# Minibinder variants against a Polynucleobacter prophage regulatory protein

The target is a prophage regulatory protein from Polynucleobacter, possibly a single domain of it.

Target sequence: MEKIKSNSSIDSLPLIGMSRFSSFKSYLPFSREKFRQLSKAGKAPQGIRMGTRLTMYENKEIHRFLANPLGYEMGEK

Starting binder sequence: SPFDKFGLSKKDQAAGADIVRQAIELVRSGKLSEEEAMEMALDNIEAIVGDKYSFMTILPFTDAMFTYLEAEMKRAEAQ

Co-folded model of the target and the binder:
């Protein structure tokens, strides 16, 4: 598992726009279901429903989460 | 074809249908969740046609195809 840097040096993940879970799952040490549970609890980025079957996440929020996974709070700046 | 409105060629519609059908089979066999299957279908369709169509074309096409083929496969099982 690659260590996450605090300065958001993950070059393959865009800084703006949105991504689906499969695009950033390699940076996480846990499952899609665990990430979904954290998101519902406000401890990981909010999912945004796209169409009927797809959830996407704002890249800005993904980067903020990866910079501080244990301290992430939904809605903070 | 009800998929002509999305602007993909007939060949690309057929390739997309094959990809989505395979994804649905994985859902029905319990190997993937519906969302995992949708992500897999998008990845595979983008790999084939992503240089020709934007995500704003590919996403609604794929979602519509998923809905259509789920209904067709359910009907086929009832027979």
């Amino acid at each position: 598992m690659e260590k996450i840097k605090s300065n958001s040096s993950i070059d393959s993940l865009p800084l703006i726009g949105m991504s689906r879970f499969s695009s950033f799952k390699s940076y996480l040490p846990f499952s899609r279901e665990k990430f979904r549970q954290l998101s519902k609890a406000g401890k990981a980025p909010q999912g945004i429903r796209m169409g009927t079957r797809l959830t996407m996440y704002e890249n800005k929020e993904i980067h903020r989460f990866l910079a501080n996974p244990l301290g992430y709070e939904m809605g903070e700046k | 074809s009800p998929f002509d409105k999305f602007g993909l060629s007939k060949k690309d519609q057929a390739a997309g249908a094959d990809i989505v059908r395979q994804a649905i089979e994985l859902v029905r066999s319990g190997k993937l969740s519906e969302e995992e299957a949708m992500e897999m279908a998008l990845d595979n369709i983008e790999a084939i046609v992503g240089d020709k169509y934007s995500f704003m074309t590919i996403l609604p096409f794929t979602d519509a195809m998923f809905t259509y083929l789920e209904a067709e496969m359910k009907r086929a099982e009832a027979q």

Every structure and binding outcome here is a computed prediction, with no experimental measurement behind it.

## Around target Arg32 and Arg53

Q: The starting binder is the reference until a variant surpasses it. What affinity change is expected from mutating its glutamate 36 to tyrosine and methionine 38 to tyrosine?

A: A large predicted decrease. In the reference, these helix 2 residues form a salt bridge with target Arg32 and lie against target Arg53, respectively. The variant has no reliable bound structure. Lost charge or added bulk could be responsible, and neither mutation can be singled out.

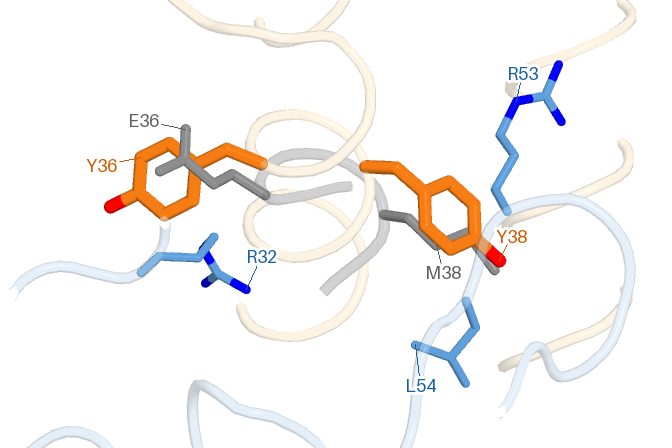
Binder glutamate 36 to tyrosine and methionine 38 to tyrosine near target Arg32, Arg53 and Leu54, with old side chains gray, new ones orange and target residues blue. Dashes in these pictures mark polar contacts in a single prediction; the text goes by what most predictions agree on, which may be fewer bonds.

Q: Would the methionine 38 to phenylalanine variant be predicted to bind less well than the reference?

A: Yes, less well. The ring keeps the contact with target Arg53 and reaches Leu54, while binder Asp43 gains a hydrogen bond to target Ser22. However, binder Phe55 and Leu59 leave target Met56 and Met50, and binder Glu35 loses its bond to the target Thr55 backbone. These losses may outweigh the gains.

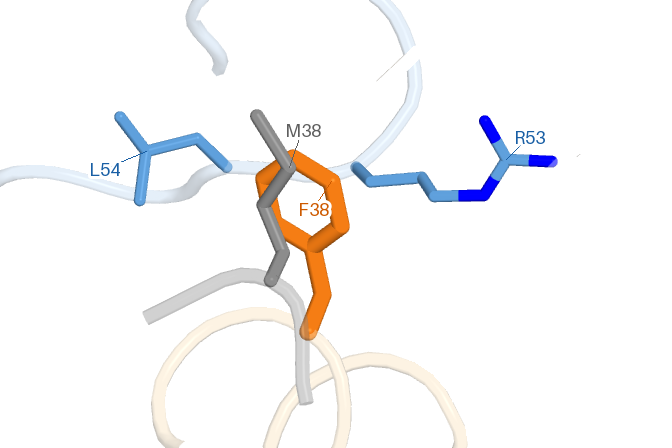
Binder methionine 38 to phenylalanine beside target Arg53 and Leu54.

Q: What happens to predicted affinity when phenylalanine 66 to alanine is introduced?

A: It falls sharply. Binder Phe66, on helix 3, rests against Arg53 in a target loop, and with alanine the model finds no convincing complex. A methyl group probably cannot replace the broad face that a ring offers an arginine.

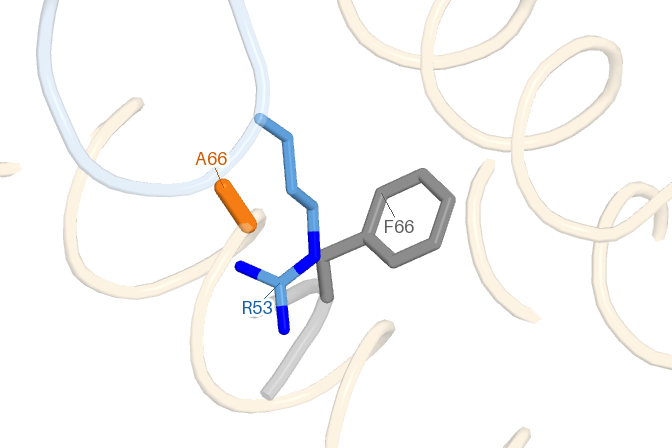
Binder phenylalanine 66 to alanine, overlaid on the reference pose beside target Arg53.

Q: Which direction does predicted affinity move with glutamate 36 to asparagine?

A: Downward. Binder Glu36 both leans on target Arg32 and pairs with its charge, whereas neutral asparagine makes only a hydrogen bond. Binder Glu35 comes to touch Arg32, apparently without compensating. This suggests that negative charge is useful at position 36.

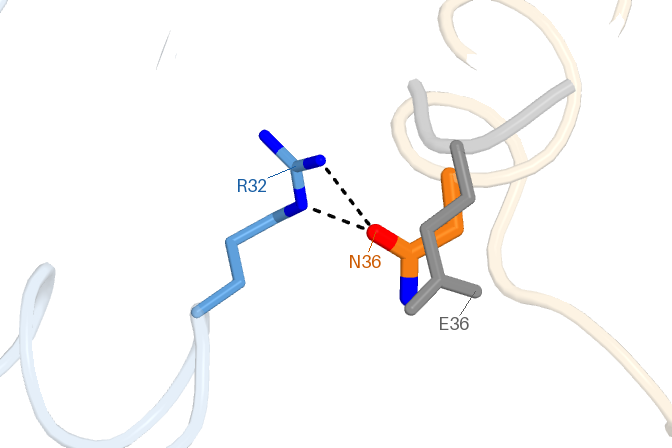
Binder glutamate 36 to asparagine beside target Arg32.

## Around target Arg20, Ser22 and Leu54

Q: Is the variant with glutamate 39 to aspartate and threonine 67 to glutamate a predicted improvement over the reference?

A: No, it is a step backward. Binder Glu39, on helix 2, hydrogen-bonds to the target backbone at Phe21 and Ser22 and to the Ser22 side chain. The shorter aspartate keeps the salt bridge to target Arg32 and adds one to Arg20, but gives up those bonds and the contact with Leu54. Binder Glu67 only grazes target Arg53, to which threonine hydrogen-bonds. Either mutation could be costly.

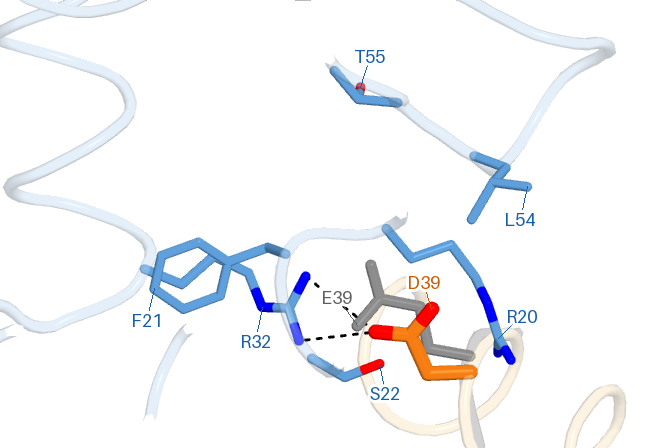
Binder glutamate 39 to aspartate among target Arg20, Phe21, Ser22 and Arg32.

Q: Should glutamate 39 to aspartate, glutamate 46 to valine and phenylalanine 66 to tryptophan together be expected to gain binding?

A: No, the variant is predicted to lose binding. Binder Asp39 holds target Ser22 this time but again misses the Phe21 backbone and Leu54. Binder Val46 gives up the salt bridge to target Arg20, while binder Trp66 still lies against target Arg53. The lost polar contacts are plausible causes, though the mutations are not separated.

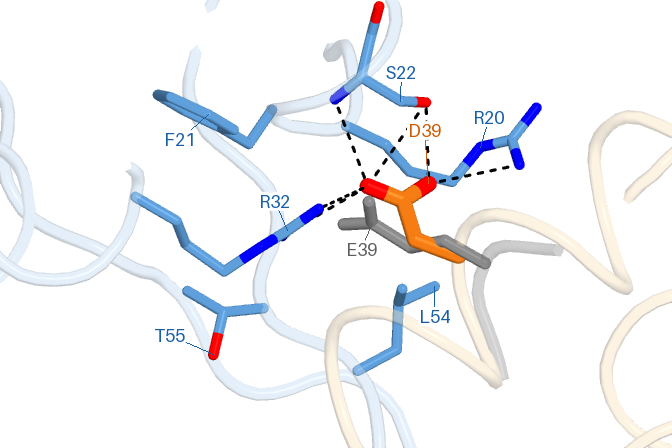
Binder glutamate 39 to aspartate near target Phe21, Ser22 and Leu54.

Q: What is the expected affinity change for glutamate 35 to glutamine, glutamate 39 to threonine and leucine 42 to proline?

A: A large predicted decrease, with no dependable binding geometry. In the reference, binder Glu35 pairs with target Arg36 and hydrogen-bonds to Thr55, binder Glu39 bonds around target Ser22, and binder Leu42 covers target Leu54. The variant removes negative charge and puts a proline in helix 2, which may distort it.

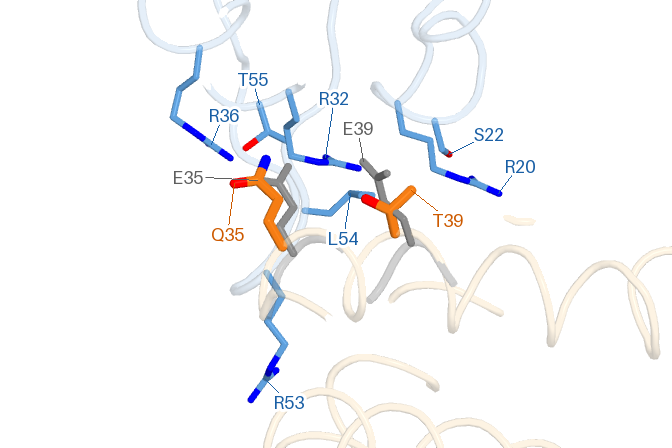
Binder glutamate 39 to threonine and glutamate 35 to glutamine, overlaid on the reference pose near target Ser22, Arg32, Arg36 and Thr55.

Q: Would the leucine 42 to tyrosine variant be predicted to bind less well than the reference?

A: Yes, far less well. Binder Leu42 makes a nonpolar contact with Leu54 on a target strand, and the tyrosine variant cannot be placed on the target with confidence. A long, rigid ring with a polar tip may not fit that space.

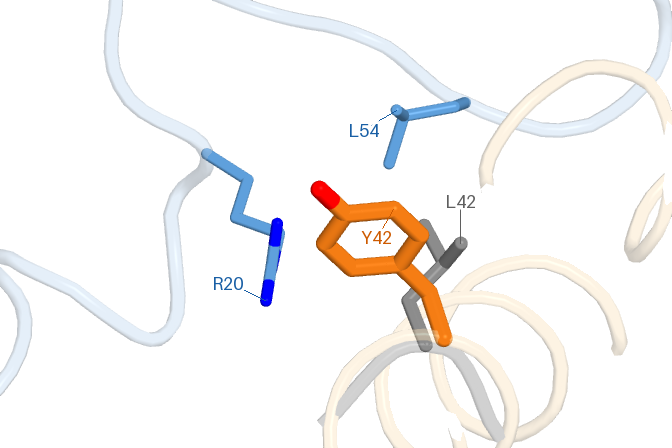
Binder leucine 42 to tyrosine, overlaid on the reference pose near target Arg20 and Leu54.

## The target's Arg53 loop and neighboring strands

Q: What happens to predicted affinity when phenylalanine 66 to glutamate is introduced?

A: It drops steeply, and no trustworthy complex emerges. An acid might seem a natural partner for target Arg53, but binder Glu34, Asp63 and Glu70 already pair with it. As with alanine, the missing ring is a likely cause.

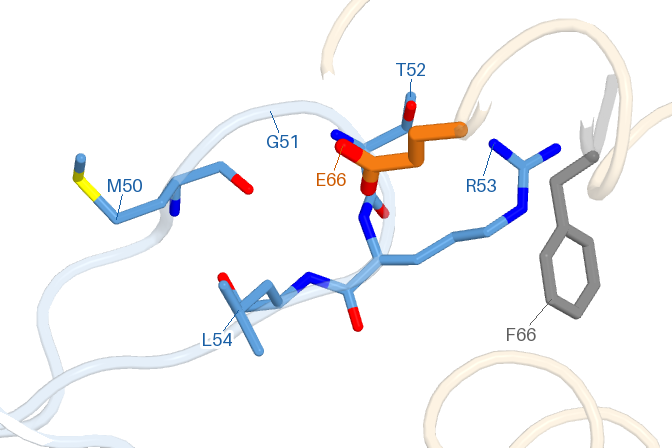
Binder phenylalanine 66 to glutamate, overlaid on the reference pose near target Thr52, Arg53 and Leu54.

Q: Which direction does predicted affinity move with glutamate 35 to glutamine and phenylalanine 66 to methionine?

A: Far downward, leaving the binding mode uncertain. Glutamine lacks the charge that binder Glu35 offers target Arg36, and methionine is nonpolar but has no flat face for target Arg53. The result fits a need for a ring at binder position 66, although glutamine may share the blame.

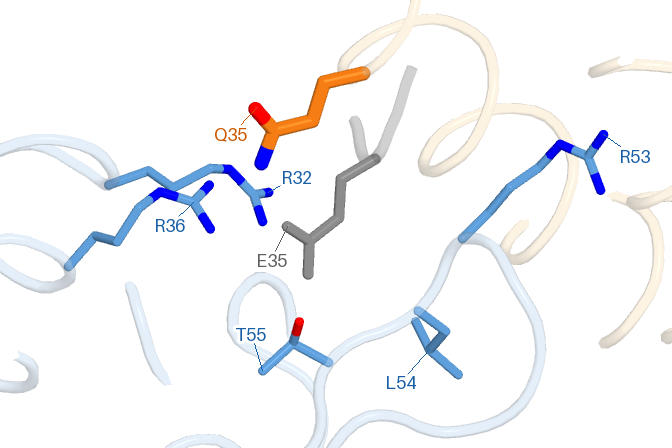
Binder glutamate 35 to glutamine, overlaid on the reference pose near target Arg32, Arg36 and Thr55.

Q: Is the phenylalanine 55 to tyrosine variant a predicted improvement over the reference?

A: No, it is a step backward. This helix 3 ring stays against target Met56 and gains a hydrogen bond to target Arg20, but binder Glu35 loses its salt bridge to target Arg36. Accommodating the hydroxyl may shift the binder at that bridge's expense.

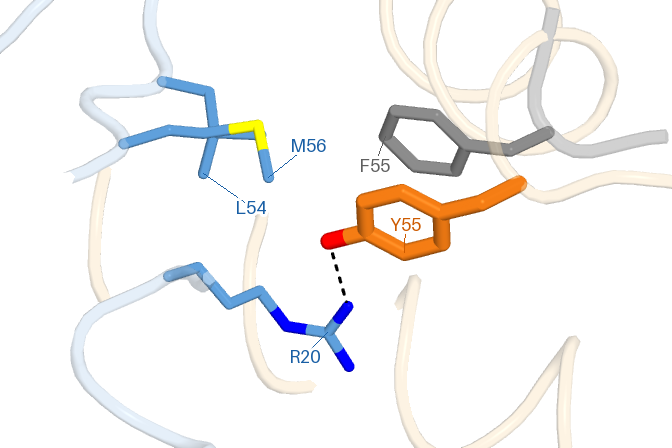
Binder phenylalanine 55 to tyrosine near target Arg20, Leu54 and Met56.

Q: Should leucine 59 to phenylalanine with phenylalanine 66 to tryptophan be considered a gain-of-binding variant?

A: Yes, it is predicted to gain binding and becomes the reference. Binder Leu59 touches only target Met50, whereas phenylalanine spans Met50 and Leu54. Binder Trp66 keeps a ring against target Arg53. Target Leu54 also gains contact with binder Met38 and loses it with Glu39, while binder Asp63 releases target Thr52. Broader nonpolar packing may outweigh the lost hydrogen bonds, but neither mutation is tested alone.

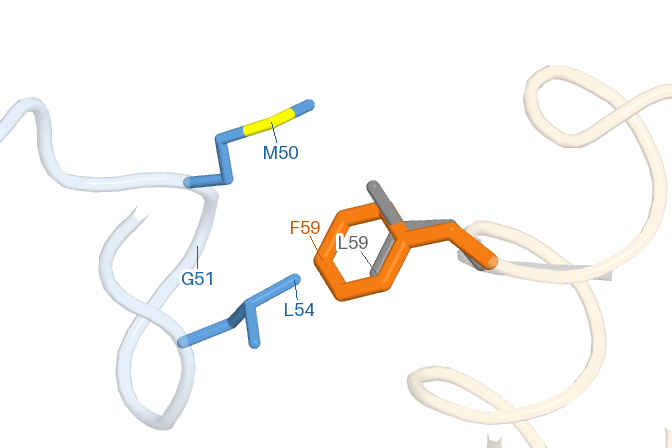
Binder leucine 59 to phenylalanine near target Met50, Gly51 and Leu54.

## Along binder helix 2

Q: What is the expected affinity change for glutamate 36 to aspartate, methionine 38 to phenylalanine and alanine 76 to lysine?

A: A predicted increase, and all three mutations carry forward. In the reference, binder Glu36 now only rests on target Arg32, and aspartate restores the salt bridge. Binder Glu35 also pairs with Arg32, and binder Glu39 regains a hydrogen bond to target Ser22. Binder Phe38 touches target Arg53 and Leu54, as methionine does, and position 76 has no lasting target contact either way. Since Phe38 alone does worse in the starting binder, it either depends on its surroundings or is offset by the other mutations.

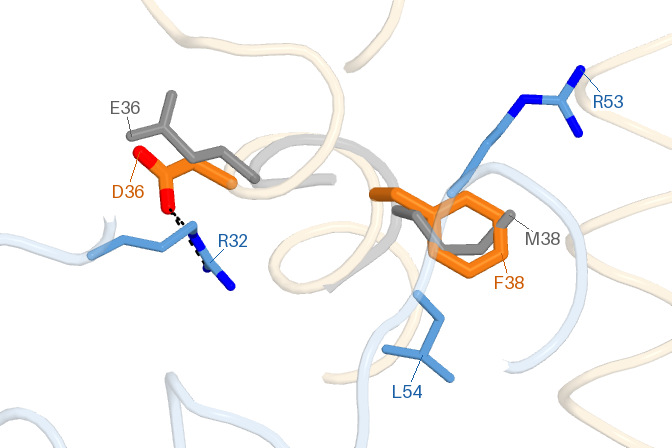
Binder methionine 38 to phenylalanine and glutamate 36 to aspartate near target Arg32, Arg53 and Leu54.

Q: Would the variant with glutamate 35 to histidine and leucine 42 to glutamate be predicted to bind less well than the reference?

A: Yes, much less well, with no credible docked structure. Binder Glu35 now bridges target Arg32 and Arg36, a role that histidine suits poorly. Binder Leu42 lies against target Arg20 and Leu54, so glutamate would put a charge beside nonpolar surface. Either could explain the result.

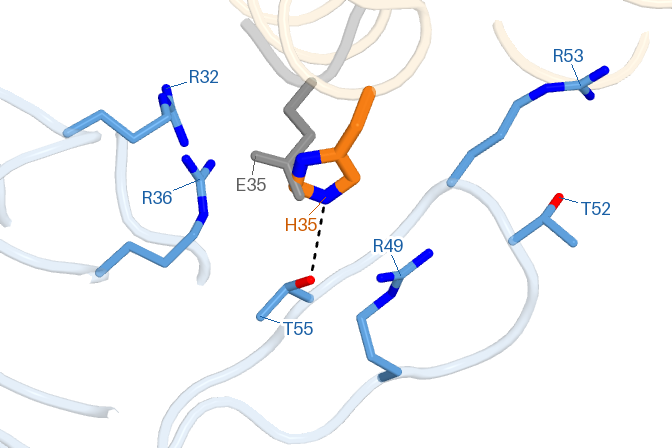
Binder glutamate 35 to histidine near target Arg32, Arg36 and Arg49.

Q: What happens to predicted affinity when glutamate 34 to methionine is introduced?

A: It rises, making this variant the reference. Methionine keeps the packing against target Arg53 but loses glutamate's salt bridge to it, and binder Glu35 loses its bridge to target Arg32. The contacts do not explain the gain. Possibly Arg53 has enough acidic partners in binder Asp63 and Glu70.

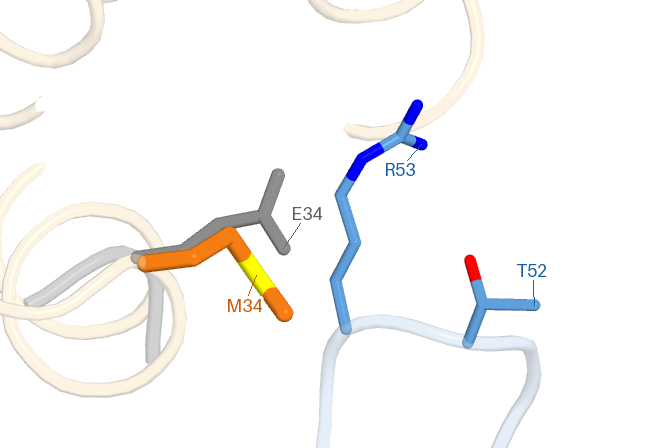
Binder glutamate 34 to methionine beside target Thr52 and Arg53.

Q: Which direction does predicted affinity move with glutamate 39 to leucine and phenylalanine 59 to leucine?

A: Steeply downward. Binder Leu39 merely touches target Arg20, giving up the hydrogen bonds at Phe21 and Ser22 and the salt bridge to Arg32. Binder Leu59 still reaches target Met50 and Leu54. Binder Asp63 regains target Thr52, but binder Glu35 loses target Arg36 and binder Phe55 leaves target Met50. Position 39 looks the likelier cause, though it is not isolated.

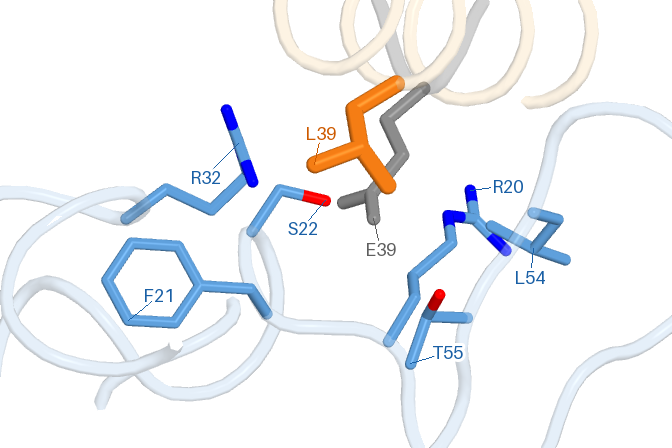
Binder glutamate 39 to leucine among target Arg20, Phe21, Ser22 and Arg32.

## What the target wants from a binder

The best design carries Met34, Asp36, Phe38, Phe59, Trp66 and Lys76. It is predicted to bind far better than the starting binder, through a confidently modelled interface.

Final binder sequence: SPFDKFGLSKKDQAAGADIVRQAIELVRSGKLSMEDAFEMALDNIEAIVGDKYSFMTIFPFTDAMWTYLEAEMKRKEAQ

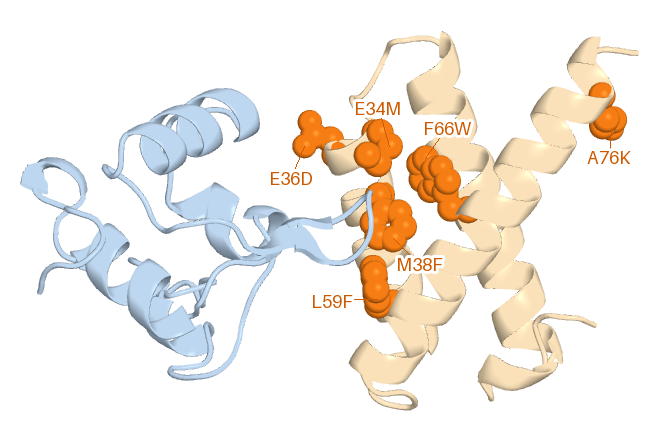
The final complex, with the target pale blue, the binder pale orange and side chains that differ from the start as orange spheres.

The predictions favor acids along binder helix 2, facing the target's arginines. Binder Glu35 pairs with target Arg36 and Arg49, despite lying near target Glu33. Binder Asp36 pairs with target Arg32, and binder Asp43 and Glu46 with target Arg20. Binder Glu39 has the length and charge to link target Arg32 with the Phe21 and Ser22 backbone. Every variant replacing Glu35 or Glu39 fares worse, though each includes other mutations.

On the target's Met50, Leu54 and Met56, the predictions favor nonpolar side chains: leucine at binder position 42 and phenylalanine at 55 and 59, with Phe38 acceptable in the final combination. Around target Arg53 they favor an aromatic ring at binder position 66 and methionine at 34, alongside the retained Asp63, Thr67 and Glu70.

They disfavor removing the ring at binder position 66, neutralizing position 36, and placing tyrosine at 42 or 55.